# Nanobody substitutions against a Ryr domain protein

The target is a ryanodine receptor Ryr domain-containing protein from Hyphomonadaceae.

Target sequence: MDDAKLTAIARTVHEAMRGWVKAHDGTATPAWANAPKWMKDSSRESVLFAINNPDAPHSAQHDQWMEQKKRDGWTFGKTKDADKKTHPMLIPYDELPEFEQRKDAIVKALALSLSKPL

Starting nanobody, numbered sequentially along the chain: QVQLQESGGGLVQPGGSLRLSCAASGDSFDRLMMGWYRQAPGHQRELVAVKGIRSFAAYTESVKGRFTISRDNARKMVYLQMNSLKPEDTAVYYCNAVKMTSYWSDGPGEEYWGQGTQVTVSS

Structure prediction before any mutation:
Amino acid sequence: MDDAKLTAIARTVHEAMRGWVKAHDGTATPAWANAPKWMKDSSRESVLFAINNPDAPHSAQHDQWMEQKKRDGWTFGKTKDADKKTHPMLIPYDELPEFEQRKDAIVKALALSLSKPL
Amino acid sequence: QVQLQESGGGLVQPGGSLRLSCAASGDSFDRLMMGWYRQAPGHQRELVAVKGIRSFAAYTESVKGRFTISRDNARKMVYLQMNSLKPEDTAVYYCNAVKMTSYWSDGPGEEYWGQGTQVTVSS
Repeated sequence: MDDAKLTAIARTVHEAMRGWVKAHDGTATPAWANAPKWMKDSSRESVLFAINNPDAPHSAQHDQWMEQKKRDGWTFGKTKDADKKTHPMLIPYDELPEFEQRKDAIVKALALSLSKPL
Repeated sequence: QVQLQESGGGLVQPGGSLRLSCAASGDSFDRLMMGWYRQAPGHQRELVAVKGIRSFAAYTESVKGRFTISRDNARKMVYLQMNSLKPEDTAVYYCNAVKMTSYWSDGPGEEYWGQGTQVTVSS
């Protein structure tokens, strides 16, 4: 899959999740055009991970993200703090809010569907 | 937005018990990481306990085994059961909530605080 297609899928996933979060509780997320590089990169990585691991459980993206954060010295903290390297999502997948678990499942479904020819 | 209201503080003898309550109003309770902080005179505010949506809970070392945090998602309530109280537990206790965001949203998250409730443990 070329880079332009990966980016198009990532943008679509990003905008779907932006609409989903906004509809759920009014939380605003930057539109793709205004999203910082790390946010675009995170979306692209999530899509690529889903495409490369179609049979992995829904928890796999969260588990991989946690492994990477732990290797980088991050630990659980009630608030996200880049200076102290703490993050509230550094908890087991089964402990996440149902809302966040469903987001991971939807991200995977969109990535797999959009990456395949029909 | 979220508003938090604590209750249940008071004066108790060492070895006694108190149950603090925190009523949440507003949206997003199903995404809130709830917690209790305390601040004694002359000290920085410190985290006491954290409660996730499901079973996750964590405590500062000095209260493990004595304090239990719990939540009732249907009633939007959070509780702190404080047993075997000691004079050093004397502080203003604050209910706190952080709206959890996905790991794509790397900001600190929206944070909400109650007004605090005084707990005094004296012999």

Every structure and binding effect described here is a computed prediction rather than a measurement.

## CDR2 and the target's Glu95

What does R54Y + S55Y do to the starting design, our first template? In CDR2, Arg54 packs against target Glu95 and hydrogen-bonds to Gln101 and the Asp94 and Leu96 backbones, while Ser55 hydrogen-bonds to Glu95. The prediction is about level, so the template stays. Both tyrosines lie against Glu95 and make backbone bonds to it, and Tyr55 bonds to target Asp94, perhaps offsetting the arginine's lost contacts.

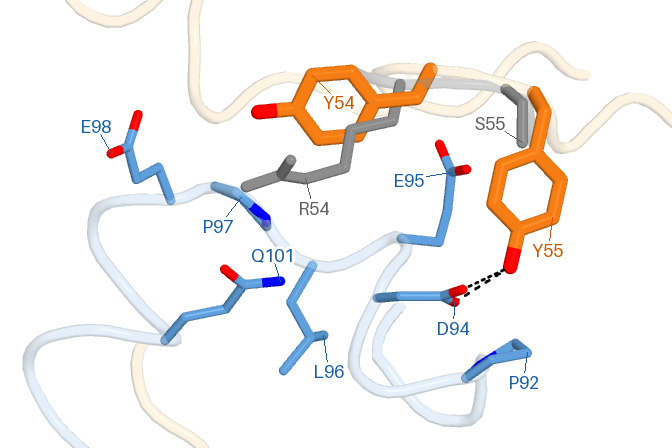
R54Y + S55Y near target Asp94, Glu95 and Gln101, with old side chains gray, new ones orange and target residues blue. Each close-up shows one of several predicted models, with close polar atoms joined by dashes; a bond that most other predictions lack is treated as absent in the text.

## CDR3 beside the Lys78 loop

How does E111W fare, given that CDR3's Glu111 only grazes target Thr79? It is expected to hurt, and the complex can no longer be modelled with confidence. So faint a contact does not explain why.

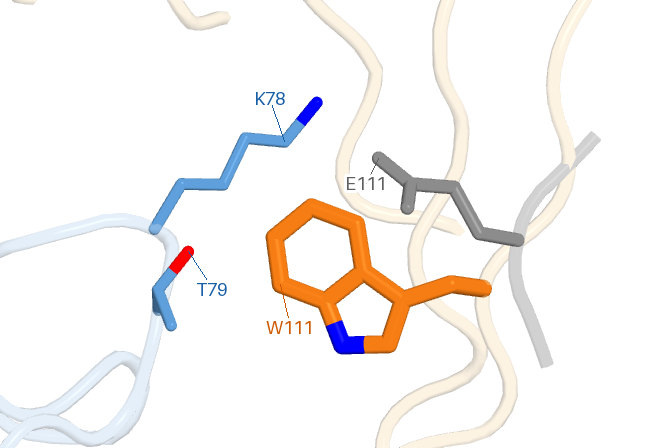
E111W beside target Lys78 and Thr79.

And A97P, where CDR3's Ala97 brushes target Lys78? It comes out behind in the prediction, without a reliable binding arrangement. Proline restricts the backbone and removes an amide hydrogen, which may distort the base of CDR3.

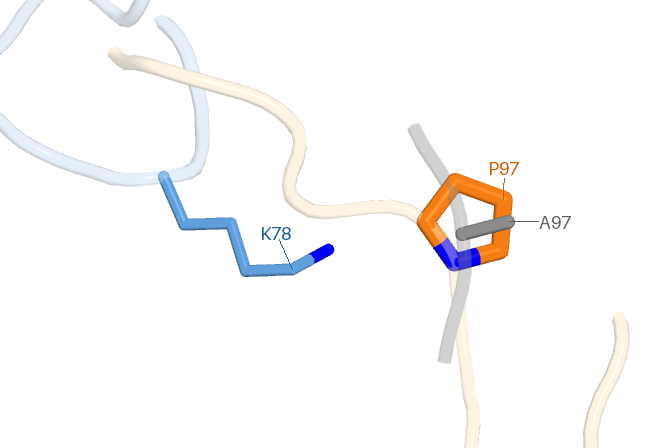
A97P, laid onto the template's pose, beside target Lys78.

## The CDR2 tip

Can S55D stand in for the serine that hydrogen-bonds to target Glu95? The predicted effect is neutral, and it is not kept. Asp55 retains the backbone bond but brings a like charge near Glu95, possibly balanced by a new backbone bond from binder Arg54 to that glutamate.

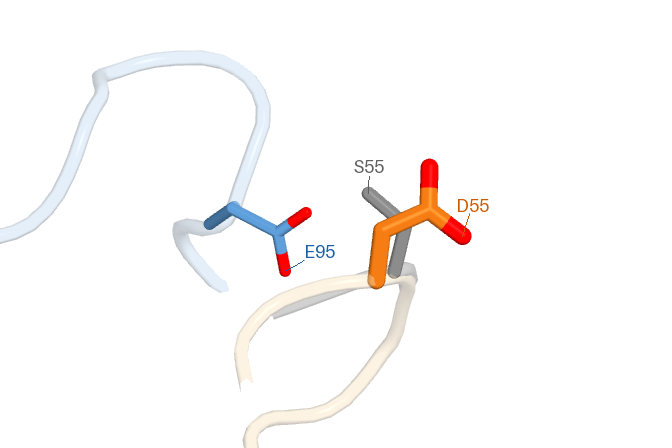
S55D beside target Glu95.

What about S55Y alone, replacing the same partner of Glu95? The modelled interaction gets weaker, and the nanobody's placement becomes uncertain. Since Tyr55 is tolerated alongside Tyr54, its effect seems to depend on its neighbor.

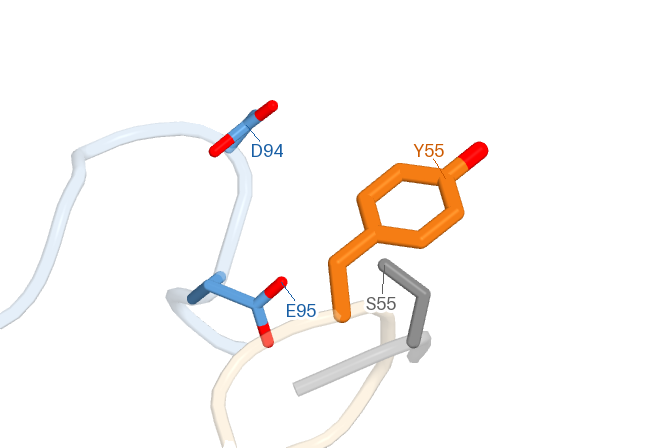
S55Y beside target Asp94 and Glu95.

What happens with S55D + F56Y? Both original residues bond to target Glu95, and Phe56 also packs against it, Phe76 and Ile91. The predicted effect is negative, with no dependable model of the complex. Because S55D alone is neutral, suspicion falls on Tyr56, whose hydroxyl may suit this largely hydrophobic patch poorly.

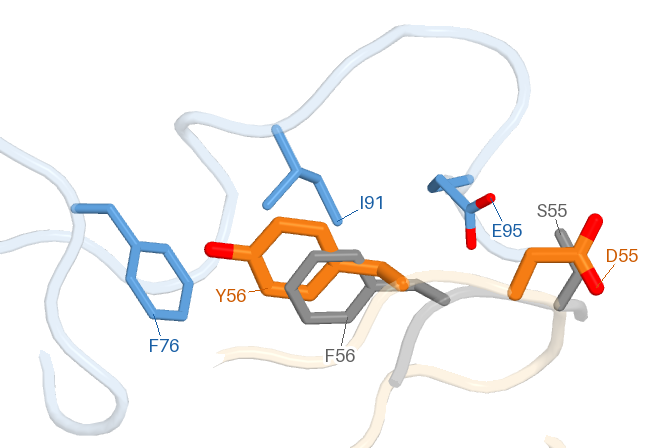
S55D + F56Y near target Phe76, Ile91 and Glu95.

## Contacts across the three loops

Where does R54A + S102G lead? Arg54 bonds around target Asp94, Leu96 and Gln101, and CDR3's Ser102 bonds to target Lys103. The pair is expected to hurt, and no convincing complex emerges. Both substitutions remove hydrogen-bonding side chains, so either could be responsible.

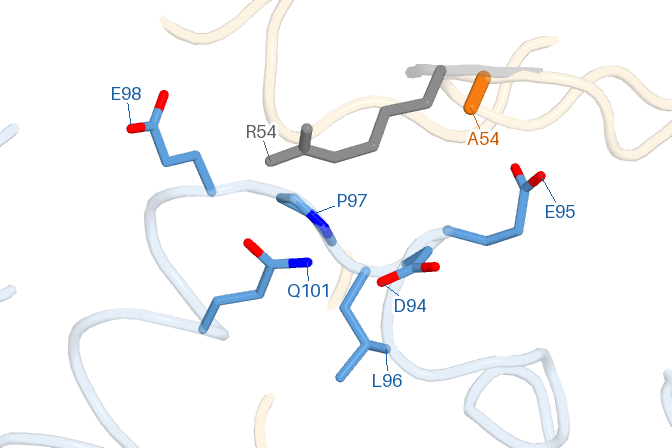
R54A near target Asp94, Glu95, Leu96 and Gln101.

How about R31N + R54V? CDR1's Arg31 packs against target His24 and Phe99 and forms salt bridges with Asp25 and Glu100, while Arg54 lies along Glu95. This variant falls behind in the prediction, its position unresolved. Removing positive charges that face acidic residues is a plausible cause, though neither substitution is tested alone.

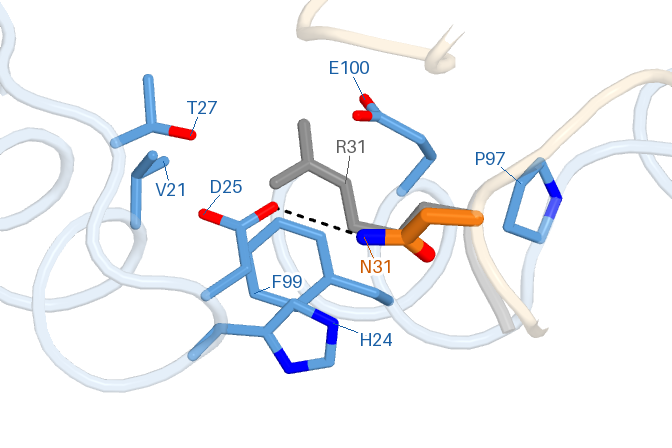
R31N near target His24, Asp25, Phe99 and Glu100.

What follows from G35R, at a CDR1 glycine that scarcely meets target Lys78? The modelled interaction weakens, leaving no trustworthy placement. A long, positive side chain may crowd or repel that lysine.

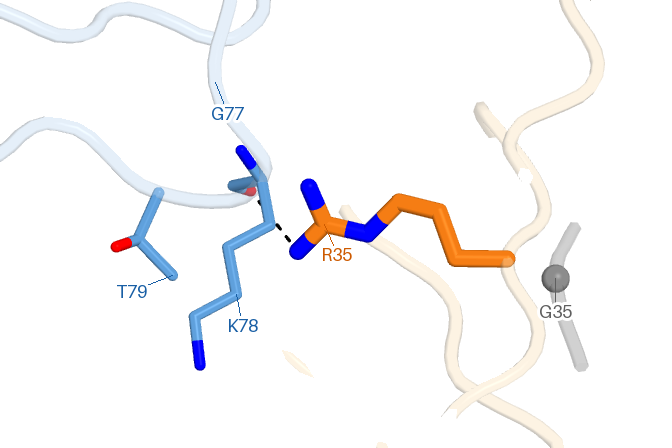
G35R beside target Gly77, Lys78 and Thr79.

Now take V98I + S102G in CDR3: what changes when Val98 lightly touches target Lys78 and Thr79, and Ser102 bonds to Lys103? The predicted effect is negative, and the binding geometry is uncertain. Gly102 has now appeared in both unfavorable pairs that alter this serine, hinting that a polar side chain matters here without proving it.

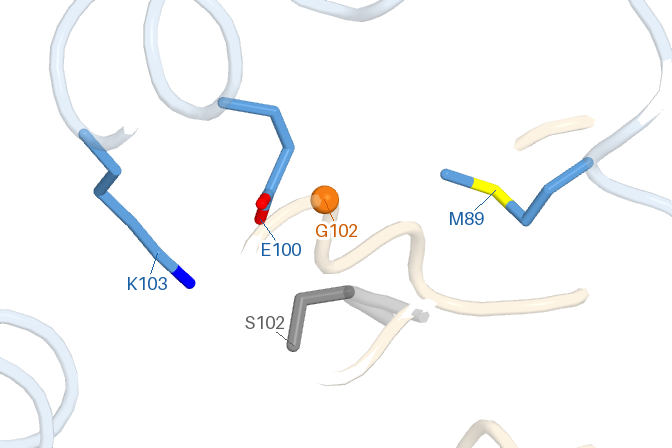
S102G near target Met89, Glu100 and Lys103.

## The CDR3 tip

What does Y103R do where the tyrosine rests against target Trp65? It comes out ahead in the prediction and becomes the template. Arg103 still packs on Trp65, adds Met89, hydrogen-bonds to His62 and the Glu100 backbone, and forms salt bridges with Glu100 and Asp104. Binder Arg31 gives up its own bridge to Glu100. Arginine probably suits this site because its long stem preserves the packing while its charged end reaches acids on the target's helix.

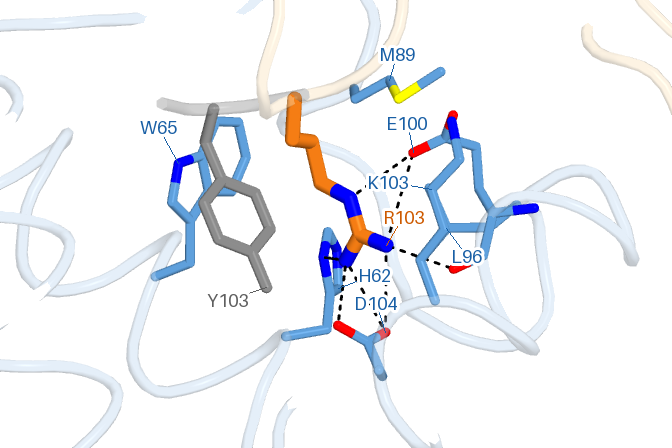
Y103R among target His62, Trp65, Met89, Glu100 and Asp104.

Does G107S matter, when Gly107 hardly reaches target Lys80? It is expected to help and is carried forward. Ser107 itself only skims target Thr27 and Lys80, but binder Thr101 and Ser102 gain hydrogen bonds to Lys80, while Met33 loses its packing on target Phe76. The benefit may be indirect, with the less flexible serine settling the loop.

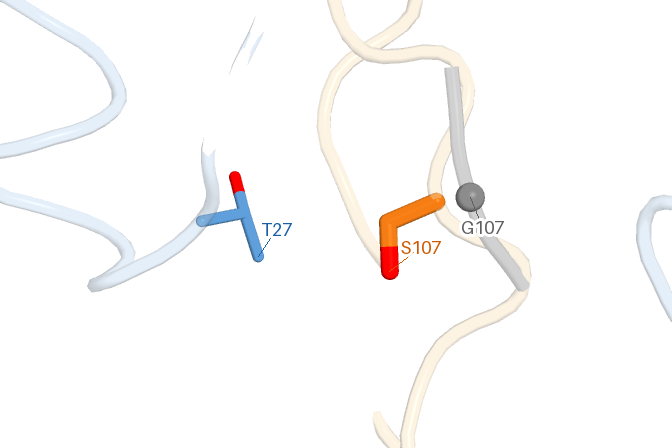
G107S beside target Thr27.

## The edges of CDR2 and CDR3

How does S55D behave in this template, where Ser55 still bonds to target Glu95? The modelled interaction is essentially unchanged, so serine stays. Again the backbone bond survives beside a like charge, suggesting that the serine hydroxyl is dispensable.

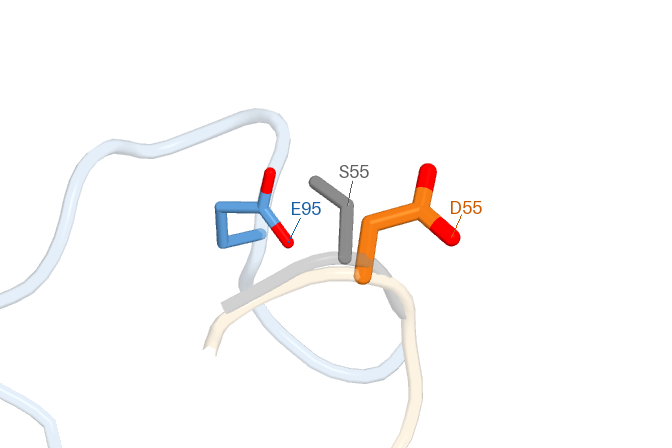
S55D next to target Glu95.

And S107D, at the serine skimming target Thr27 and Lys80? The prediction hardly moves, and the template is retained. Asp107 stays just as peripheral, forming no salt bridge with Lys80.

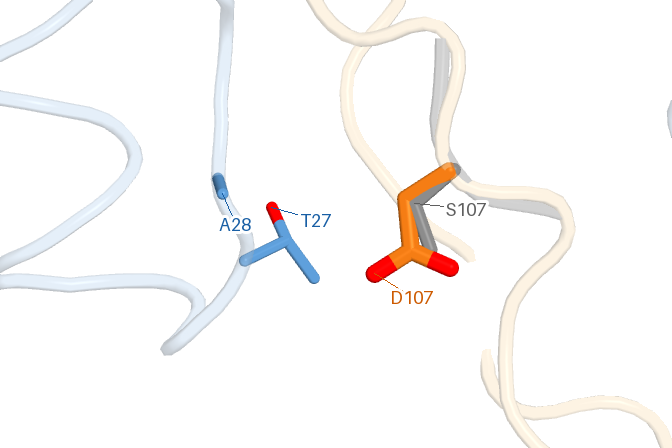
S107D beside target Thr27 and Ala28.

What comes of I53K + S55D, given that Ile53 packs on target Pro97 and Ser55 bonds to Glu95? The modelled interaction gets stronger, and both substitutions enter the template. Lys53 lies against Glu95, makes a backbone bond to it and bonds to the Leu96 backbone, while Asp55 keeps its backbone bond. Binder Arg54 releases Leu96 and Gln101, but Arg31 now packs on target Pro97, and Met33 on Phe76 and Ile91. Since S55D alone is neutral, the lysine probably drives the gain, its charge suiting this acidic stretch.

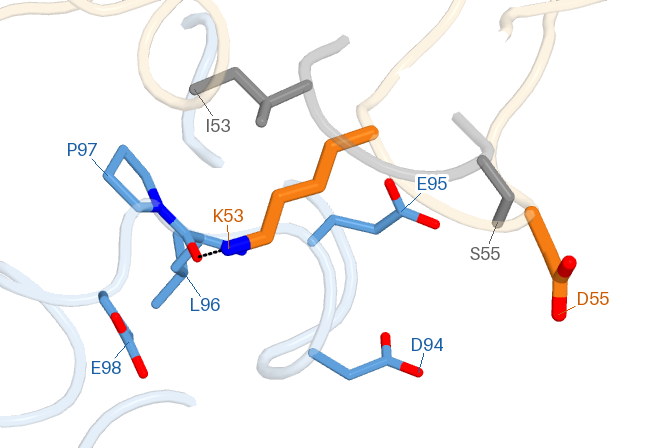
I53K + S55D near target Glu95, Leu96 and Pro97.

What about S102D + S107E? Ser102 now bonds to target Glu100 and Lys103, and through its backbone to Lys80, which Ser107 only brushes. The predicted effect is positive, and the pair is kept. Asp102 retains the Lys80 bond, packs on target Val21 and forms a salt bridge with Lys103, despite the like charge of Glu100 nearby. Glu107 makes a backbone bond to Lys80. Binder Trp104 and Asp106 also gain packing on target Trp65 and Trp38, respectively. The salt bridge and a better-seated loop may both contribute, but neither substitution is isolated.

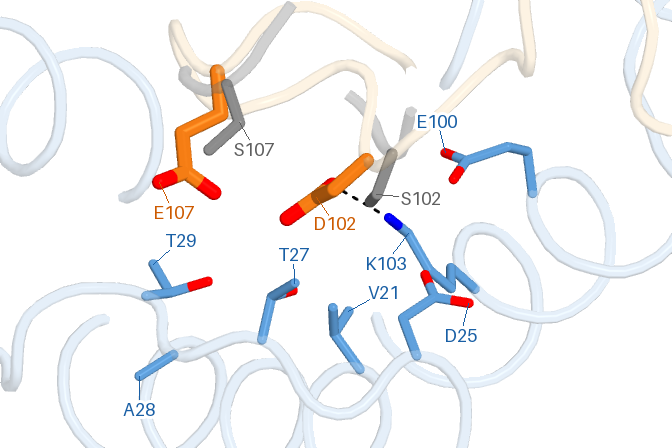
S102D + S107E near target Val21, Thr27, Glu100 and Lys103.

## The whole interface

The best design combines I53K + S55D + S102D + Y103R + S107E. It comes out far ahead of the start in the prediction, with a confidently modelled interface.

Its sequence: QVQLQESGGGLVQPGGSLRLSCAASGDSFDRLMMGWYRQAPGHQRELVAVKGKRDFAAYTESVKGRFTISRDNARKMVYLQMNSLKPEDTAVYYCNAVKMTDRWSDEPGEEYWGQGTQVTVSS

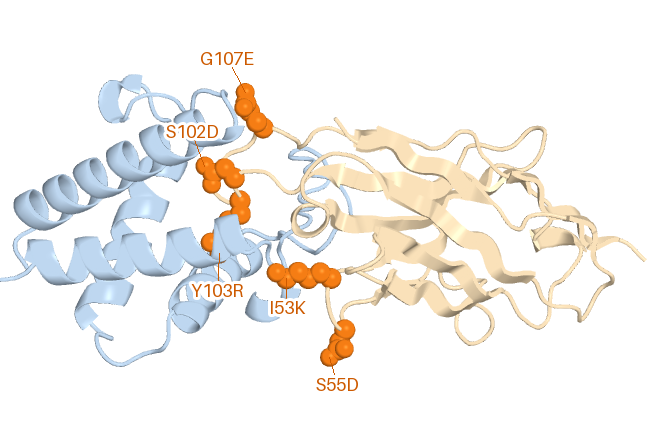
The whole final complex, with the target pale blue, the binder pale orange and side chains that differ from the start as orange spheres.

The predictions favor positive side chains facing the target's acidic patches: binder Arg103 between Trp65, Glu100 and Asp104, Lys53 and Arg54 beside Asp94 and Glu95, and Arg31 at Asp25. They retain hydrophobic packing from binder Met33 and Phe56 on target Phe76 and Ile91, from Met100 on Met89 and Pro97, and from Trp104 on Met17, Trp65 and Val107. Binder position 102 appears to suit a polar or acidic residue facing target Lys103, with the surrounding loop bonding to Lys80, mostly through its backbone. Position 55 accepts serine or aspartate.

In the binder, the predictions disfavor Arg35, Pro97 and Trp111 near the target's Lys78 loop, Tyr55 on its own, and probably Tyr56. Evidence from paired substitutions also cautions, less firmly, against glycine at 102 and against shortening Arg31 or Arg54.